# Tuning a nanobody against a STAS domain-containing protein

The target was a STAS domain-containing protein from Acidobacteriota.

Target sequence: MPTQITQIDDASGAHTILRIAGSLTLADAELLACICTELQAQRDVHITLDLSDLNFLDSDSAAVLARLKQQHGIALEGVHLLVQQVIDQAEQGQD

Starting nanobody, numbered sequentially along the chain: QVQLQESGGGLVQAGGSLRLSCAASGRKDNGLLKGWFRQAPGKEREFVAAVTFRGGNTYYADSVKGRFTISRDNAKNTVFLQMNSLKPEDTAVYYCAGIEITPGGSTSRYEIYWGKGTQVTVSS

All structures and binding effects described here were predicted by computation, and none was tested experimentally.

## Candidate 1: A50G

Ala50, in the nanobody's CDR2, only grazed the target's Cys34. Removing its methyl group was predicted to diminish binding, so the starting design remained the running best. The mutant could not be placed reliably on the target. Glycine may have loosened the backbone supporting CDR2.

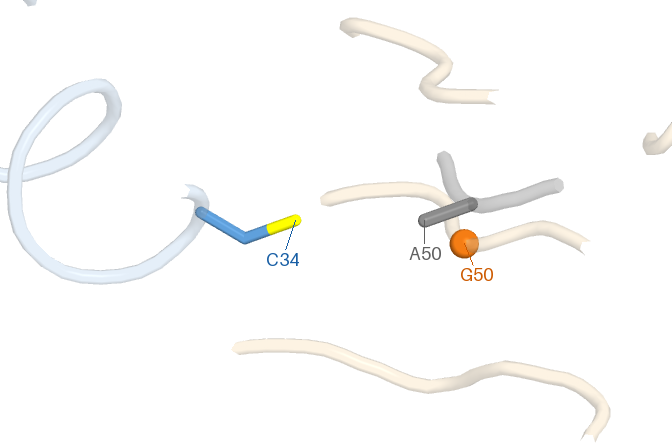
A50G beside target Cys34, with the old side chain in gray, the new residue in orange and the target in blue. Each close-up shows one of several predicted models, with close polar atoms joined by dashes; the discussion ignores those that don't recur across predictions.

## Candidate 2: R54H

Histidine replaced Arg54 of CDR2, which rested against the target's Gln42. Predicted binding was essentially unchanged, and arginine stayed. His54 merely brushed target Glu38, while the nanobody's Phe47 gained contact with target Cys34. The packing against Gln42 was perhaps worth little, or its loss was offset.

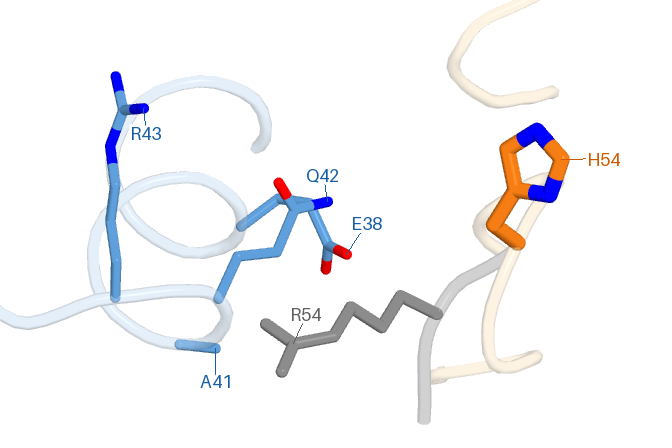
R54H with target residues Glu38, Ala41, Gln42 and Arg43.

## Candidate 3: S108T

Ser108, in CDR3, formed a backbone-to-backbone hydrogen bond with the target's Gln7. Changing it to threonine left predicted binding about the same, and the mutation was not kept. Thr108 preserved the bond and added packing against Gln7, apparently too little to matter.

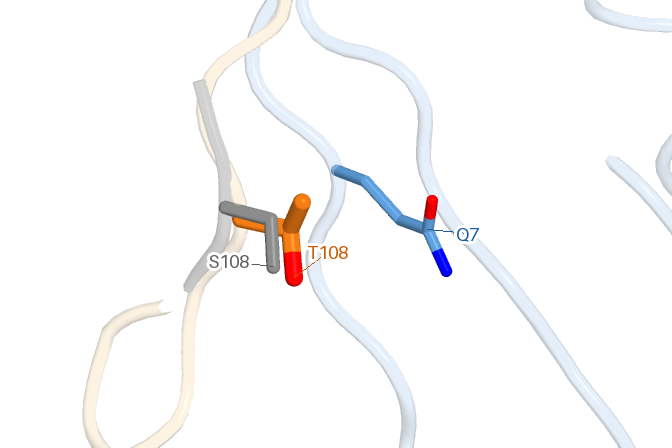
S108T next to target Gln7.

## Candidate 4: Y110S

Tyr110 of CDR3 paired its backbone with that of target Ile5, packed against Ile5, Gln7 and Ile35, and hydrogen-bonded to Gln7. Shrinking it to serine was predicted to diminish binding. No dependable model of the complex emerged. Serine was probably too short to bridge the target's strand and helix as tyrosine had.

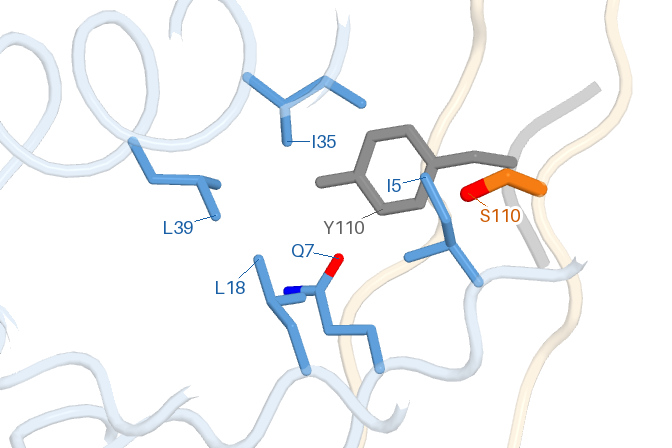
Y110S among target residues Ile5, Gln7, Leu18, Ile35 and Leu39.

## Candidate 5: Y110N

The same tyrosine, lying against target Ile5, Gln7 and Ile35, next became asparagine. This was predicted to diminish binding, and Tyr110 stayed. The bound arrangement was uncertain. Asparagine can form hydrogen bonds, but it likely lacked the reach and nonpolar surface that suited this site.

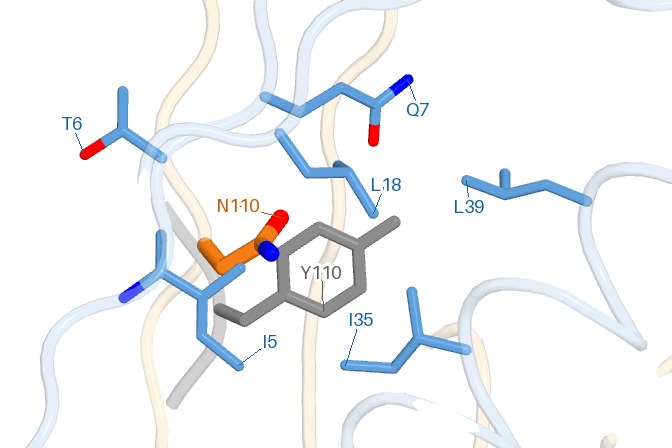
Y110N with nearby target residues, including Ile5, Gln7 and Ile35.

## Candidate 6: S108L

Leucine took the place of Ser108, the backbone partner of target Gln7. The mutation was predicted to boost binding, and this candidate became the running best.

Leu108 kept the backbone bond and packed against Gln7, while neighboring Thr107 gained contact with target Thr6. Threonine at 108 had also touched Gln7, so that contact alone did not explain the gain. The longer leucine may have covered it better, or helped CDR3 settle along the target's strand.

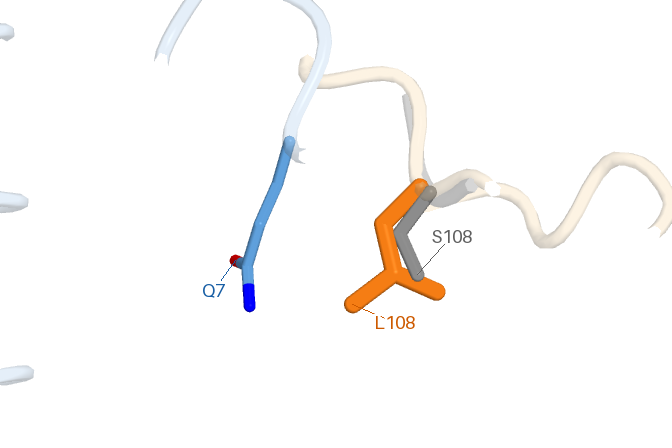
S108L next to target Gln7.

## Candidate 7: L108Y

The new Leu108, bonded to and packed against target Gln7, was exchanged for tyrosine. The prediction was diminished binding, so leucine was retained. Tyr108 made the same kinds of contact, leaving the cause unclear. A large, rigid ring may simply have fitted less comfortably.

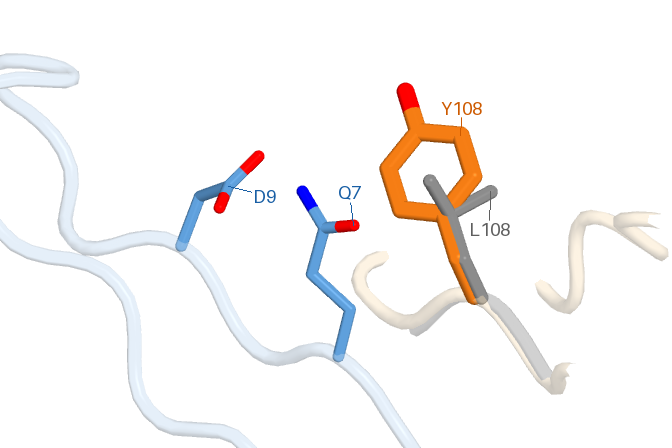
L108Y with target Gln7 and Asp9.

## Candidate 8: L32Q and Y59S

In the running best, Leu32 of CDR1 lay against target Ile35, while Tyr59 of CDR2 touched target Thr37 and hydrogen-bonded to Glu38. Replacing them with glutamine and serine, respectively, was predicted to diminish binding sharply, and both mutations were dropped.

The complex could not be modeled with confidence. Both changes removed nonpolar surface facing the target's helix, a plausible cause, though their effects could not be separated.

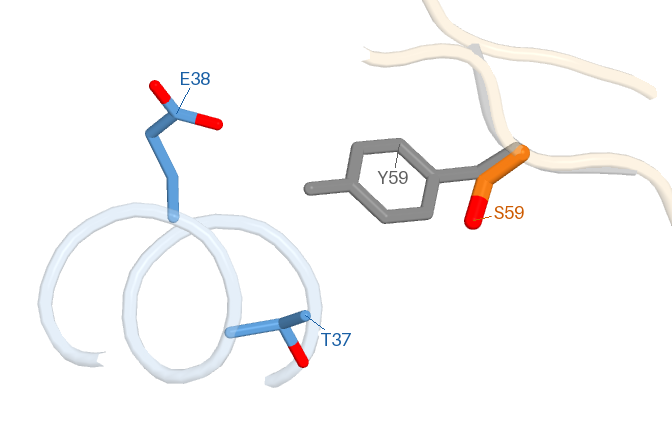
Y59S near target Thr37 and Glu38, with the variant overlaid on the earlier design's pose.

## Candidate 9: Y110F

This mutation removed just the hydroxyl from Tyr110, which packed against target Ile5, Gln7 and Ile35 and hydrogen-bonded to Gln7. It was predicted to diminish binding greatly, so tyrosine remained. No trustworthy placement of the nanobody was found. The result suggested that a ring alone was not enough, and that the hydroxyl mattered, possibly through the bond to Gln7.

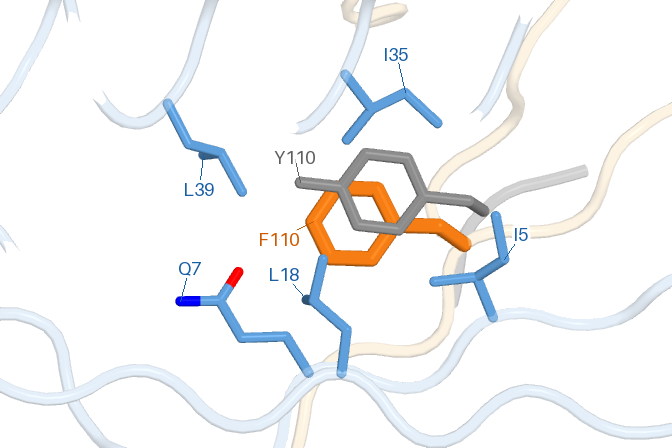
Y110F among target residues Ile5, Gln7, Leu18, Ile35 and Leu39.

## Candidate 10: T52S

Thr52 of CDR2 leaned on the target's Glu38. Trimming it to serine was predicted to boost binding, and T52S joined S108L in the running best.

Ser52 still packed against Glu38 and now hydrogen-bonded to it as well. The nanobody's Leu33 also gained contact with target Ile35. Without threonine's methyl group, the hydroxyl was probably freer to turn toward the carboxylate, a good hydrogen-bond acceptor.

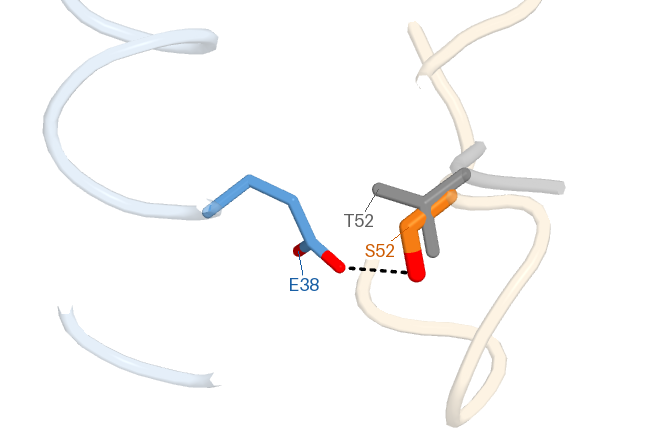
T52S beside target Glu38.

## Candidate 11: Y59L and T107L

Tyr59 packed against target Cys34 and Thr37 and hydrogen-bonded to Glu38, while Thr107 touched target Thr6 and Ile8. Turning both into leucine was predicted to diminish binding substantially, and neither change was carried forward.

The model gave no reliable view of the new contacts. Leucine's side chain could not have supplied the bond to Glu38, and it may have suited strand pairing less well than threonine at 107. Either mutation could have been responsible.

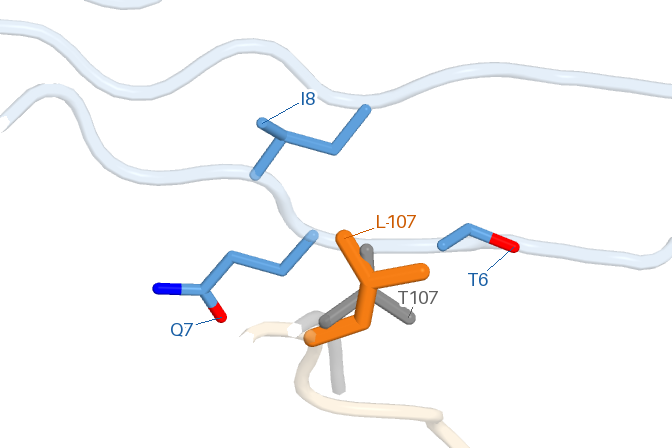
T107L with target Thr6, Gln7 and Ile8.

## Candidate 12: S52Y and T107H

Ser52, hydrogen-bonded to target Glu38, became tyrosine, and Thr107, lying against target Thr6 and Ile8, became histidine. Together they were predicted to diminish binding sharply, leaving the running best unchanged.

His107 kept threonine's contacts. Tyr52 packed against target Cys34, Thr37 and Glu38 and bonded to the Cys34 backbone, but both position 52 and the nanobody's Asn57 lost their hydrogen bonds to Glu38. Framework contacts shifted too. The bulky ring may have disrupted the polar network around Glu38, although a cost from histidine could not be excluded.

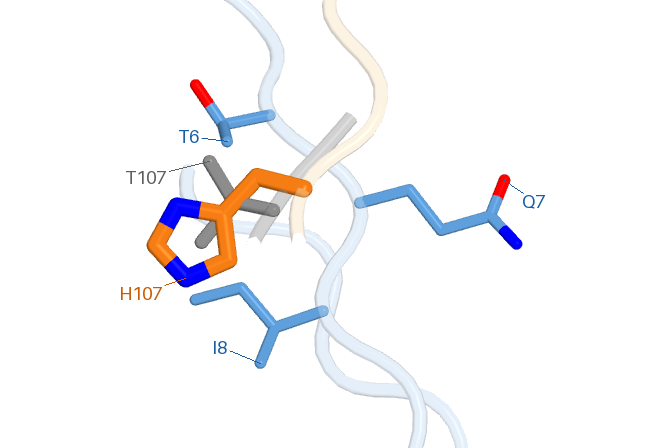
T107H with target Thr6, Gln7 and Ile8.

## Candidate 13: L33V

Leu33 of CDR1 sat against Cys34 and Ile35 on the target's helix. Valine, one carbon smaller, was predicted to diminish binding greatly and was not adopted. Val33 still touched Cys34 but no longer reached Ile35. Leucine's length and shape seemed to matter beyond its being hydrophobic.

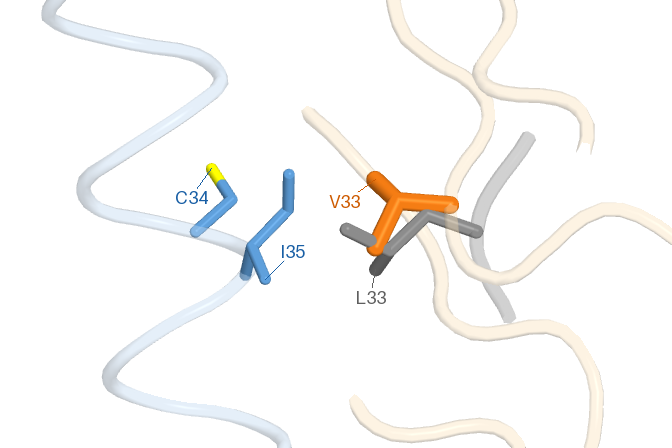
L33V beside target Cys34 and Ile35.

## Candidate 14: Y110V

Valine replaced Tyr110, which still spanned target Ile5, Gln7 and Ile35. The swap was predicted to diminish binding, and the running best stood.

Val110 kept the backbone bond and packing with Ile5 but lost Gln7 and Ile35. Elsewhere, Ser52 lost its bond to target Glu38, and Thr107 its contact with target Thr6. Valine apparently supported strand pairing but could not reach across to the helix.

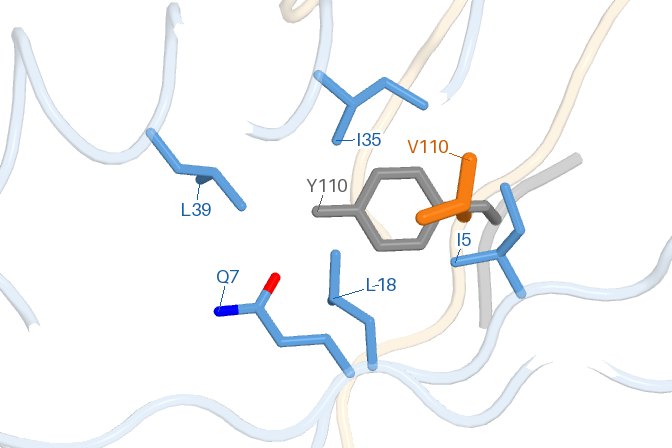
Y110V among target residues Ile5, Gln7, Leu18, Ile35 and Leu39.

## Candidate 15: L33S

Here Leu33, in contact with target Cys34 and Ile35, became serine. Binding was predicted to diminish steeply, so leucine stayed. No convincing bound structure was obtained. A small polar side chain probably left this nonpolar patch poorly covered.

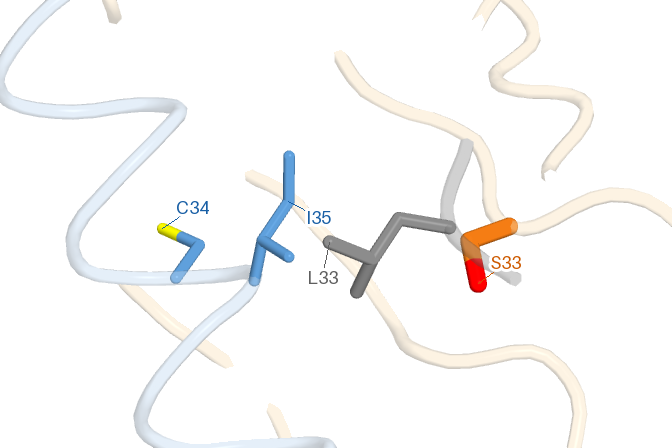
L33S near target Cys34 and Ile35, with the variant overlaid on the earlier design's pose.

## Candidate 16: L32F and I99L

Leu32 by now touched target Ile35 and Glu38, and Ile99 of CDR3 packed against target Leu31 and Ile35. Changing them to phenylalanine and leucine, respectively, was predicted to boost binding, and both entered the running best.

Phe32 kept the earlier contacts and extended to target Leu39, while Leu99 had the same partners as isoleucine. The nanobody's Leu33 lost contact with target Ile35, and its Ile112 with target Leu31. A better overall hydrophobic fit may have outweighed those losses, but neither mutation could be credited alone.

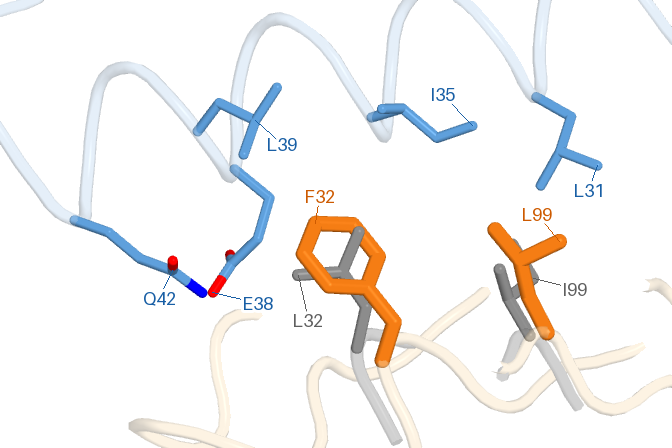
L32F and I99L with target Leu31, Ile35, Glu38, Leu39 and Gln42.

## Candidate 17: L99N

Leu99, packed against target Leu31 and Ile35, was replaced by asparagine, which is similar in shape but polar. This was predicted to diminish binding strongly, and leucine was kept. Asn99 made only glancing contact with either residue. Its amide was likely a poor match for side chains that offered no hydrogen bonds.

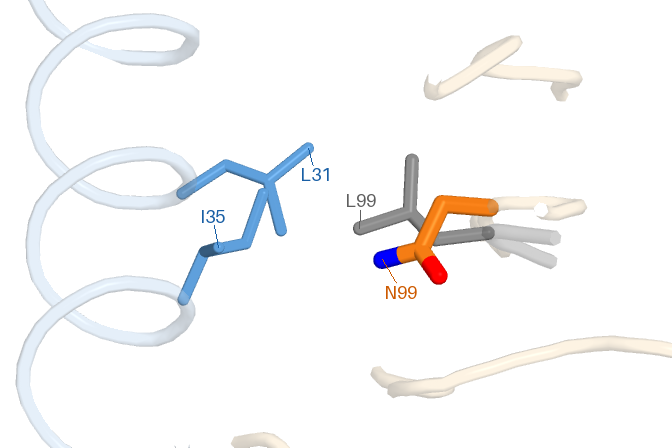
L99N beside target Leu31 and Ile35.

## The final design

Candidate 16 was the best overall, carrying L32F, T52S, I99L and S108L. Its interface was modeled with confidence, and it was predicted to bind far better than the starting nanobody.

Final sequence: QVQLQESGGGLVQAGGSLRLSCAASGRKDNGFLKGWFRQAPGKEREFVAAVSFRGGNTYYADSVKGRFTISRDNAKNTVFLQMNSLKPEDTAVYYCAGLEITPGGSTLRYEIYWGKGTQVTVSS

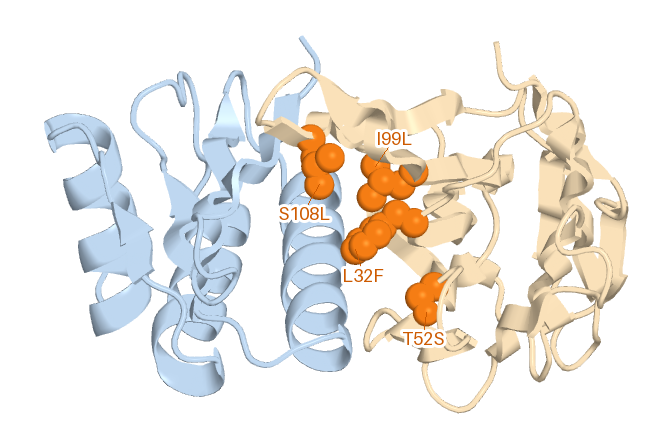
The final complex, with the target in pale blue, the nanobody in pale orange and the side chains changed from the start as orange spheres.

## What this target wants from a binder

Along the target's helix, at Leu31, Cys34, Ile35 and Leu39, the predictions favored sizable hydrophobic side chains: Phe32, Leu33 and Leu99 on the nanobody. Framework residues Phe37 and Phe47 also packed against this helix but were never varied. Around target Glu38, the favored arrangement was a cluster of hydrogen-bond donors, with a small Ser52 alongside Asn57 and Tyr59.

At the target's strand, the models favored CDR3 backbone pairing with Ile5 and Gln7, with leucine at nanobody position 108 and tyrosine at 110. No replacement tried matched Tyr110's combination of ring and hydroxyl.

The predictions argued against shortening Leu33, putting polar asparagine at 99, glycine at 50 or tyrosine at 108. Glutamine at 32, tyrosine at 52 and replacements of Tyr59 or Thr107 also fared poorly, but only in paired mutations, so their individual costs remained uncertain.